Designing a minibinder against an OsmC family protein

Target, an OsmC family protein from the Bacteroidota/Chlorobiota group: MTSVTVERMDDTFHFRATNEVGCTVDMDSIPDRDGEPKGSGPMQLLLMGLGGCSGMDVVLILNKSRQIIDTFRVEVSGERTPVADATPYSEIHVQYHLTGELDPGKVVRAVKLSLEKYCSAAKTLEHTASITYSCSVNGVDYK

Starting binder: GSEEERERERLKAILLDMLRDFAELMRKRDEEFDRKIFSSLREDMEELDPDDEEFKEILREAAQ

The two are predicted to dock like this:
Amino acid sequence: MTSVTVERMDDTFHFRATNEVGCTVDMDSIPDRDGEPKGSGPMQLLLMGLGGCSGMDVVLILNKSRQIIDTFRVEVSGERTPVADATPYSEIHVQYHLTGELDPGKVVRAVKLSLEKYCSAAKTLEHTASITYSCSVNGVDYK
Amino acid sequence: GSEEERERERLKAILLDMLRDFAELMRKRDEEFDRKIFSSLREDMEELDPDDEEFKEILREAAQ
């Protein structure tokens, strides 16, 4: 069983999550924040979790398939659509940017394996969101 | 089409190469992650061309 603690840190909407080993993530009200926000919007953390979870899968698969990654970046974007009184993500796009000594076919396969089968964040979010992806390898786009 | 056949052959080559990579990893050190990836690649290859001779050889060697 994994747990986190989320605590209100001020008189407004600064919240801090802490995991069991002391790592923290700060949250705040992003859309209507007066002044500088003290953390990420809570819904953005879902996208951050997806990018991190899938990104680690992709790196691991490529390393095990004898690829050399020089740089790795993932951009995760989402559209939110009303369902009852909430606005969950309905569409999420995950865009991977890699440079290195890479076979683009292996990159595309690794991304597909992660998002469709192994990324627990993707398996969690796909119940309400359509998840799509795209890849760039050494500046060239691949599907 | 001819382009569709070339794309199919490219995918087959990628799947076979990755299958060999993960089969070798499993032989040296049998980790659950590697078995899961190998199984998924195997499923993709079975859908694409289950009778491919290199594929059959990889499966025979992985069973050892």

All structures and binding outcomes here are computed predictions, and none comes from an experiment.

1. The first variant is M18I+F33N+D34E. Binder M18, in helix 1, lies against target K106 and R109. In helix 2, F33 covers target L60, I61 and K64, and D34 forms a salt bridge with K64. Predicted affinity is far lower, and the starting design stays. No reliable bound arrangement emerges. Replacing a ring on a hydrophobic patch with a small polar amide is a plausible cause, though the other substitutions may contribute.

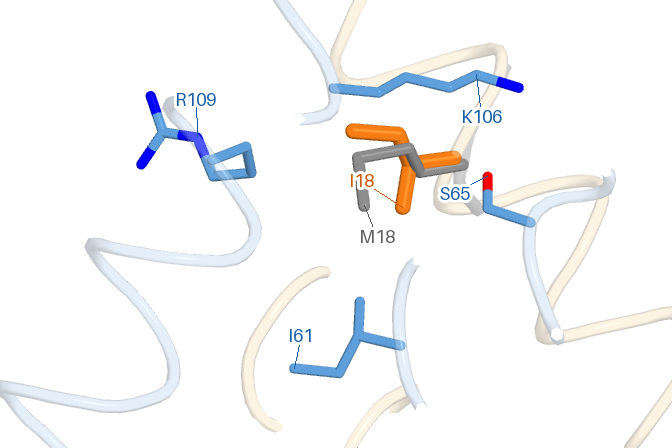
M18I laid onto the earlier design's pose, with the old side chain gray, the new one orange and target I61, S65, K106 and R109 blue. Each close-up shows one of several predicted models, with close polar atoms joined by dashes; the text goes by what most predictions agree on, which may be fewer bonds.

2. In S40Y+F55L+K56Q, the helix 2 serine only grazes target L113 and K117, and the helix 3 residues have no lasting target contact. The predicted effect is positive, and all three substitutions are carried forward. Binder Y40 rests against target K117 and Y118, while L55 and Q56 remain off the interface. The added aromatic surface is the likeliest reason, although it is not tested alone.

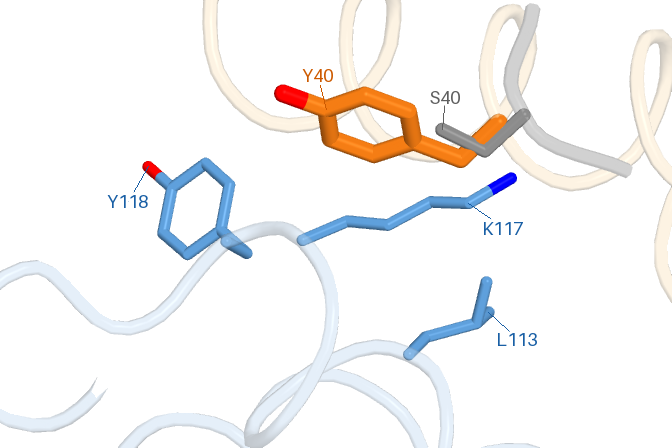
S40Y beside target L113, K117 and Y118.

3. I14K+E31Y+L41F changes a helix 1 isoleucine touching target G105 and K106, a loop glutamate paired with target K64, and a helix 2 leucine against target R109 and L113. It is predicted to diminish binding relative to the best design so far and is dropped. Binder K14 pairs with target D103 and F41 additionally reaches I61, but Y31 hardly meets K64. Binder D21 also loses its hydrogen bond to target S65 and salt bridge to K106, losses that may outweigh the gains.

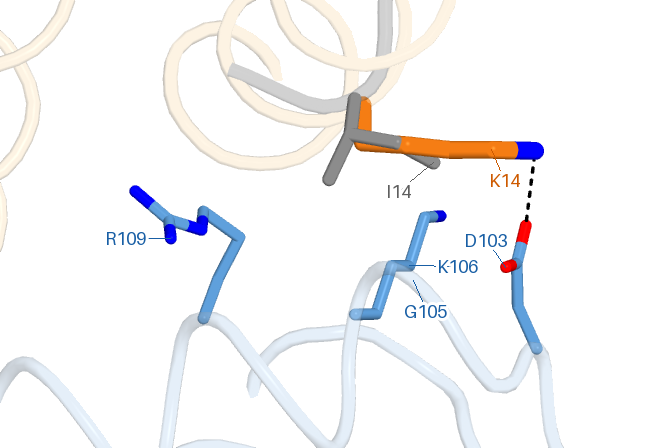
I14K with target D103, G105, K106 and R109.

4. Next is D21Q+E31Q+Y40V. Binder D21, in helix 1, hydrogen-bonds to target S65 and forms salt bridges with R66 and K106; E31 pairs with target K64, and Y40 lies on K117 and Y118. The predicted effect is strongly negative, so nothing is kept. The glutamines make hydrogen bonds but no salt bridges, and V40 touches target L113 and K117 without reaching Y118. Removing negative charge opposite a basic surface probably hurts, as may losing the ring.

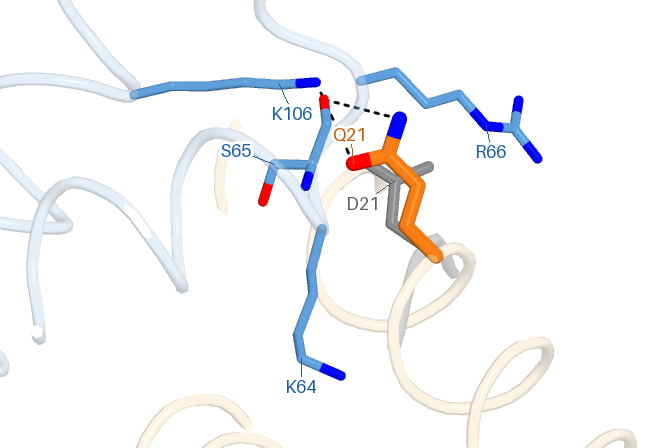
D21Q among target K64, S65, R66 and K106.

5. L11W+K36I+L41M replaces binder L11, which brushes target R109 from helix 1, K36, which leans on target Y118 from helix 2, and L41, which contacts target R109 and L113. Predicted affinity is much lower, and the variant is set aside. W11 now lies against R109 and I36 retains Y118, but M41 keeps only L113. The binder shifts, and its D21 loses the hydrogen bond to target S65. The bulky indole or the altered helix 2 packing may be displacing it.

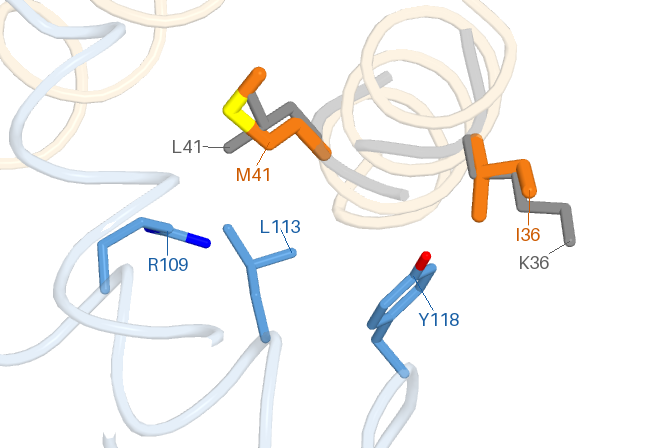
L41M and K36I with target R109, L113 and Y118.

6. F33D+Y40F+L41Y alters helix 2, where F33 touches target L60, I61, K64 and Y118, Y40 touches K117 and Y118, and L41 touches R109 and L113. The predicted effect is negative, leaving variant 2 in place. Binder D33 trades its packing for a hydrogen bond to Y118, while F40 and Y41 keep their neighbours and add, respectively, contact with L113 and a bond to the R109 backbone. Target I61 also loses binder I37, and binder R29 comes close to target K64. Uncovering the hydrophobic patch and bringing like charges together could both be costly.

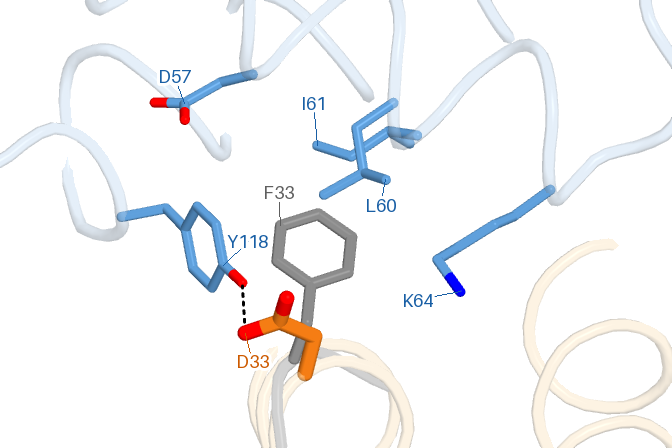
F33D facing target L60, I61, K64 and Y118.

7. I14T+E31N+Y40S puts smaller polar residues where binder I14 meets target G105 and K106, E31 pairs with K64, and Y40 rests on K117 and Y118. Predicted affinity is essentially unchanged, and the substitutions are not adopted. T14 keeps the same neighbours, N31 only skims K64, and S40 touches and hydrogen-bonds to Y118. The loop salt bridge and the tyrosine both seem dispensable in this combination, though gains and losses could be cancelling.

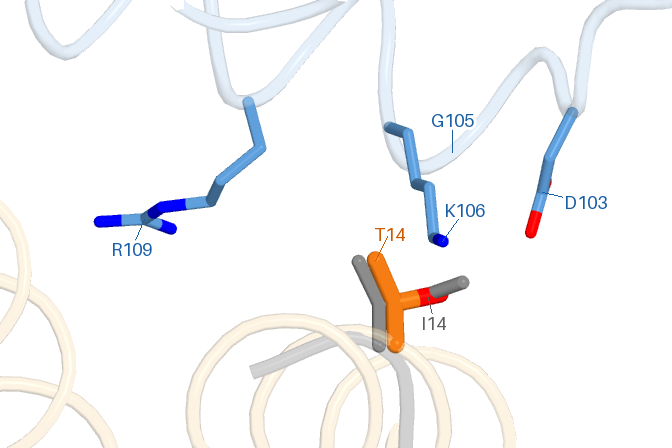
I14T near target D103, G105 and K106.

8. In L25E+F33Y+E43Q, binder L25 of helix 1 contacts target K64, F33 covers the patch around target I61, and E43 of helix 2 pairs with target K117. The set is predicted to diminish binding and is discarded. E25 gains a salt bridge to K64 and Y33 keeps the ring's contacts, but Q43 lets go of the target. Binder D21 loses its bond to target S65, and Y40 no longer lies on Y118. The new charge pair apparently cannot offset these scattered losses.

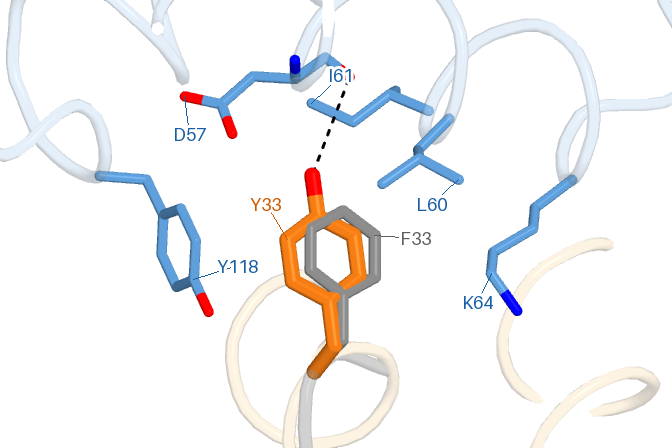
F33Y with target D57, L60, I61, K64 and Y118.

9. L11K+I14K+I37T changes binder L11, lightly touching target R109, I14, on target G105 and K106, and I37, which contacts target I61 and Y118 from helix 2. Its predicted effect is strongly negative, and it is not kept. K11 has no stable partner, K14 pairs with target D103, and T37 hydrogen-bonds to Y118. Target I61 loses contact with both position 37 and binder F22, and binder K36 and E43 lose their partners. Weaker hydrophobic packing is a likely cause, perhaps compounded by placing a lysine near R109.

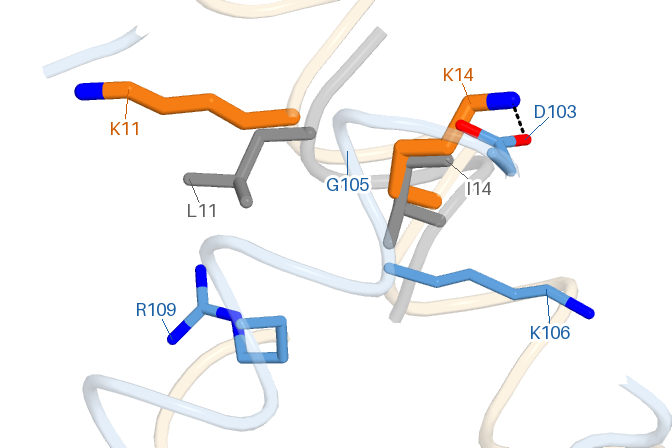
I14K and L11K beside target D103, K106 and R109.

10. I14V+L15V+L25Y lies within helix 1, where I14 meets target G105 and K106, L15 meets R109, and L25 meets K64. Predicted affinity is lower, so variant 2 remains the best design so far. V14 preserves its contacts and Y25 adds a hydrogen bond to the K64 backbone, but V15 scarcely reaches R109. Binder D21 separates from target S65 and loses its salt bridge to K106, suggesting that the changed side-chain sizes seat the helix less well.

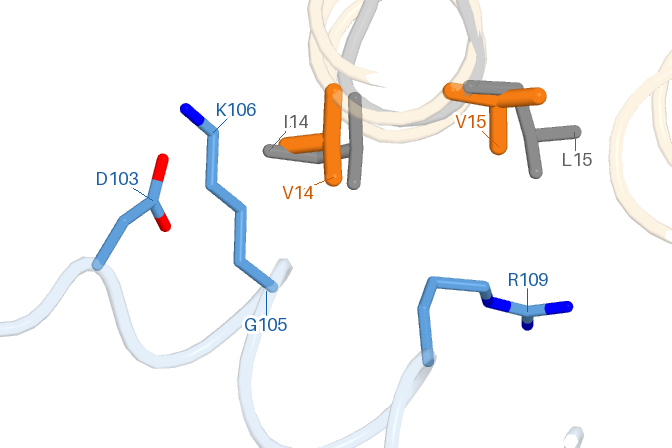
I14V and L15V with target G105, K106 and R109.

11. L15D+M18D+F33W replaces binder L15, against target R109, M18, against K106 and R109, and F33, on the patch around target I61. It is predicted to diminish binding greatly and is dropped. The binder cannot be placed with confidence, so its new contacts are unknown. Lysine and arginine have hydrocarbon stems as well as charged tips, and short aspartates may be poor replacements for residues lying along those stems. The larger tryptophan might also crowd its site.

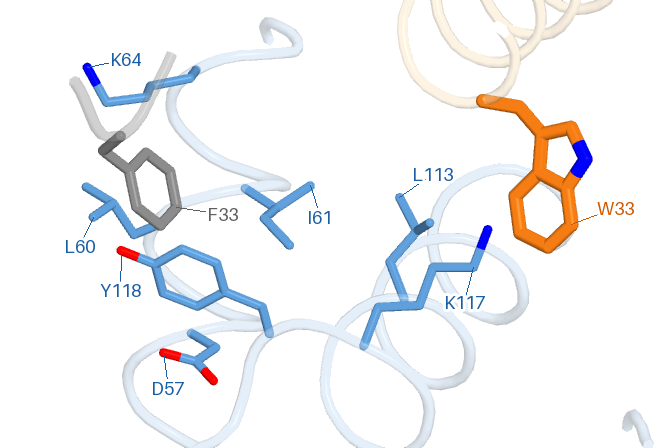
F33W laid onto the earlier design's pose, with target L60, I61, K64 and Y118.

12. In D21Y+F22D+Y40V, binder D21 engages target S65, R66 and K106, its helix 1 neighbour F22 covers I61 and K64, and Y40 lies on K117 and Y118. Predicted affinity is far lower, and none of the substitutions is retained. There is no dependable model of this complex. Exchanging the acidic and aromatic character of positions 21 and 22 probably mismatches both, removing charge from a basic site and putting it beside target I61.

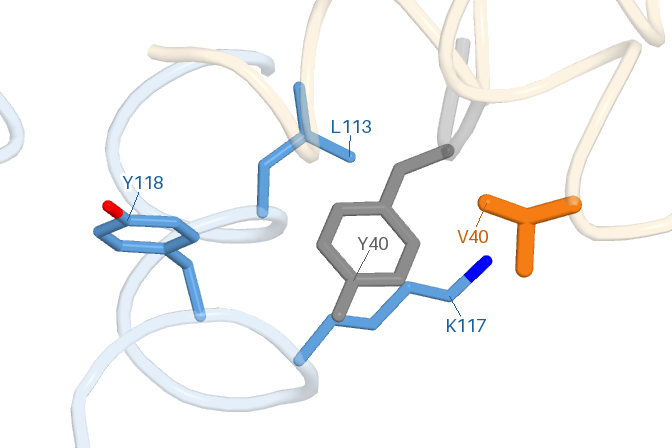
Y40V laid onto the earlier design's pose, near target L113, K117 and Y118.

13. D21N+E31K+Y40F changes the aspartate held by target S65, R66 and K106, the glutamate paired with target K64, and the tyrosine on target K117 and Y118. The predicted effect is negative, and the variant is left behind. Binder N21 retains only R66, K31 brings a positive charge near K64, and F40 keeps the ring's contacts. Poorer charge complementarity is the likely explanation, despite a new salt bridge from binder E24 to target R66.

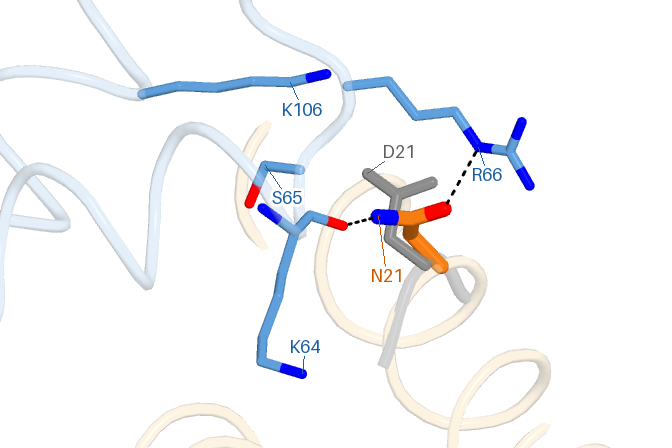
D21N with target S65, R66 and K106.

14. L11E+I14S+L15I alters the early part of helix 1, where L11 grazes target R109, I14 touches G105 and K106, and L15 rests on R109. The combination is predicted to boost binding and becomes the best design so far. Binder E11 forms a salt bridge with R109, and S14 hydrogen-bonds to target D103 while still touching G105. I15 maintains the packing against R109, which binder D44 now joins. The gain may come from adding polar partners while keeping the arginine's stem covered, though no substitution is isolated.

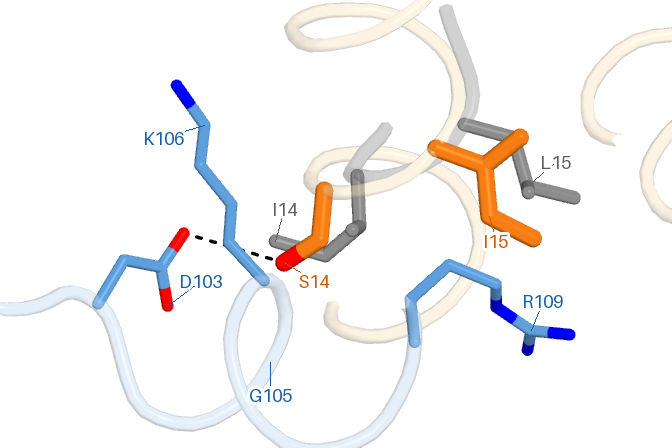
I14S and L15I beside target D103, G105 and R109.

15. S14T+F22M+K36M replaces the serine bonded to target D103, the phenylalanine on target I61 and K64, and the lysine against target Y118. Compared with variant 14, predicted affinity is much lower, and the set is discarded. Binder T14 touches target G105 and K106 but loses the D103 bond, M22 loses I61, and M36 stays on Y118. Binder D21 also loses its bond to target S65, and I37 leaves Y118. Since threonine is tolerated in variant 7, loss of the F22 ring is a reasonable suspect, although the D103 bond may matter too.

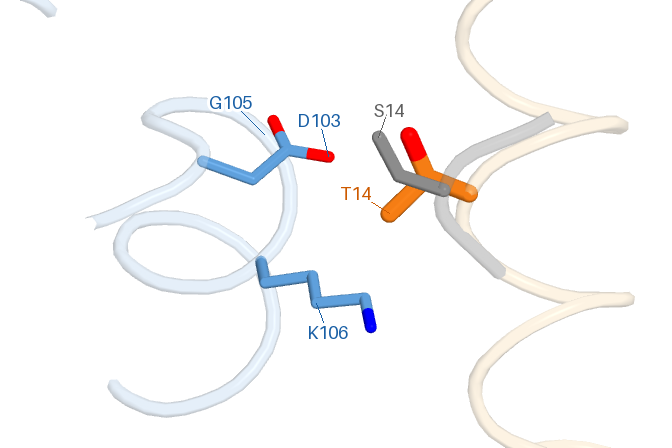
S14T with target D103, G105 and K106.

16. In D17E+E31D+D52S, binder D17 of helix 1 touches and pairs with target K106, E31 pairs with target K64, and the loop residue D52 has no persistent target contact. Predicted affinity is higher, and all three substitutions are carried forward. E17 keeps the K106 salt bridge, although it approaches the like-charged target D103. D31 hardly touches K64, S52 stays off the interface, and binder D21 gains packing against target R66. These contacts do not clearly explain the improvement.

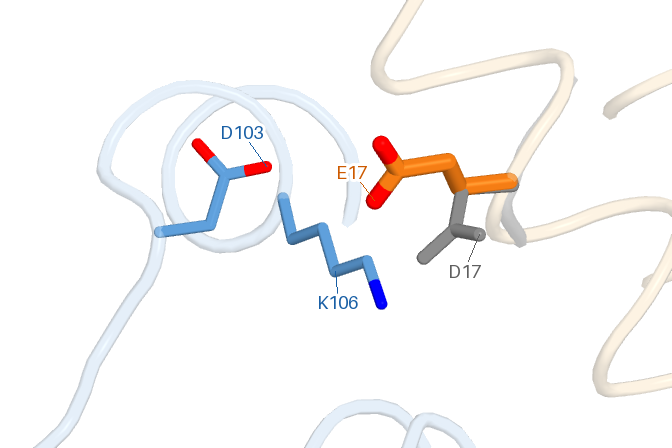
D17E near target D103 and K106.

17. D30P+Y40S+D44E changes a loop aspartate with no regular target contact, the tyrosine on target K117 and Y118, and a helix 2 aspartate paired with target R109 and K112. The predicted effect relative to variant 16 is negative, so the set is not kept. Binder E44 preserves the salt bridges and P30 stays off the target, while S40 exchanges the ring's packing for a hydrogen bond to Y118. Lost packing may contribute, but variant 7 tolerates Y40S, so the proline's backbone constraint or the longer glutamate could also be responsible.

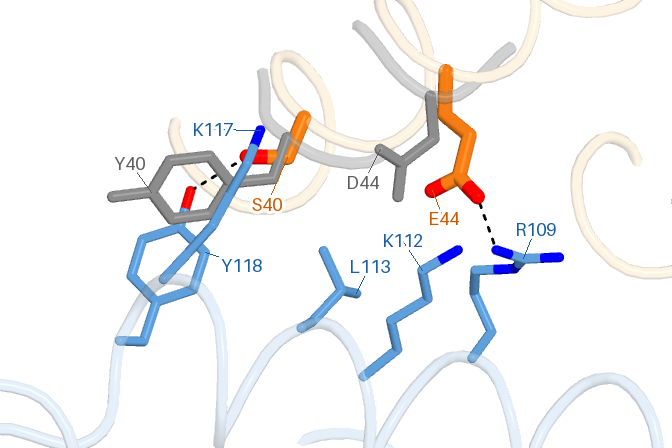
D44E and Y40S with target R109, K112, K117 and Y118.

The best design overall is variant 16, whose predicted affinity is far higher than that of the starting binder and whose interface is modelled with confidence. It carries L11E+I14S+L15I+D17E+E31D+S40Y+D52S+F55L+K56Q.

Final binder: GSEEEREREREKASILEMLRDFAELMRKRDDEFDRKIFSYLREDMEELDPDSEELQEILREAAQ

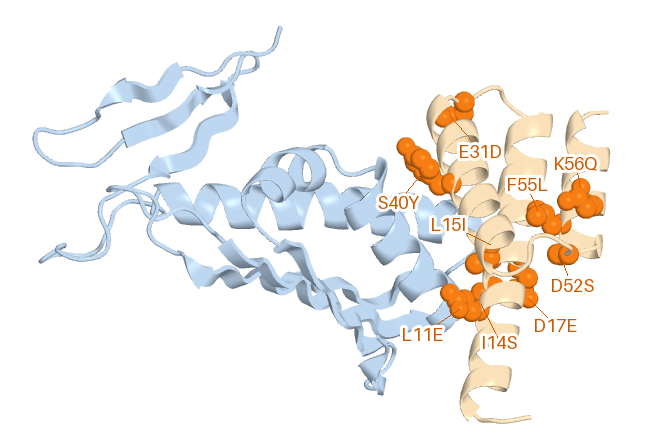
The final complex, with the target pale blue, the binder pale orange and side chains that differ from the start as orange spheres.

For this target, the predictions favor hydrophobic packing bordered by acidic side chains, though each positional preference is inferred from substitutions made in groups. The patch around target L60, I61 and K64 is best served by phenylalanines at binder positions 22 and 33, supported by L25 and I37. Nonpolar residues also suit the stems of the target's basic side chains: leucine or isoleucine at 15 against R109, methionine at 18 against K106 and R109, and leucine at 41 against R109 and L113. Tyrosine at 40 appears useful against target K117 and Y118, though not essential.

Among the polar contacts, the predictions favor aspartate at binder position 21, engaging target S65, R66 and K106; its hydrogen bond to S65 disappears in many variants with lower predicted affinity. Binder E11, E17, D34, E43 and D44 supply further negative charge opposite target K64, K106, R109, K112 and K117, and a serine at 14 offers a hydrogen bond to target D103. The salt bridge from position 31 appears optional. The predictions disfavor combinations that neutralize D21, put polar residues at 15, 18, 22, 33 or 37, remove the ring at 22, or add lysines facing this basic surface. A new salt bridge or hydrogen bond is unlikely to pay if it comes with losing the D21 contacts or uncovering target I61.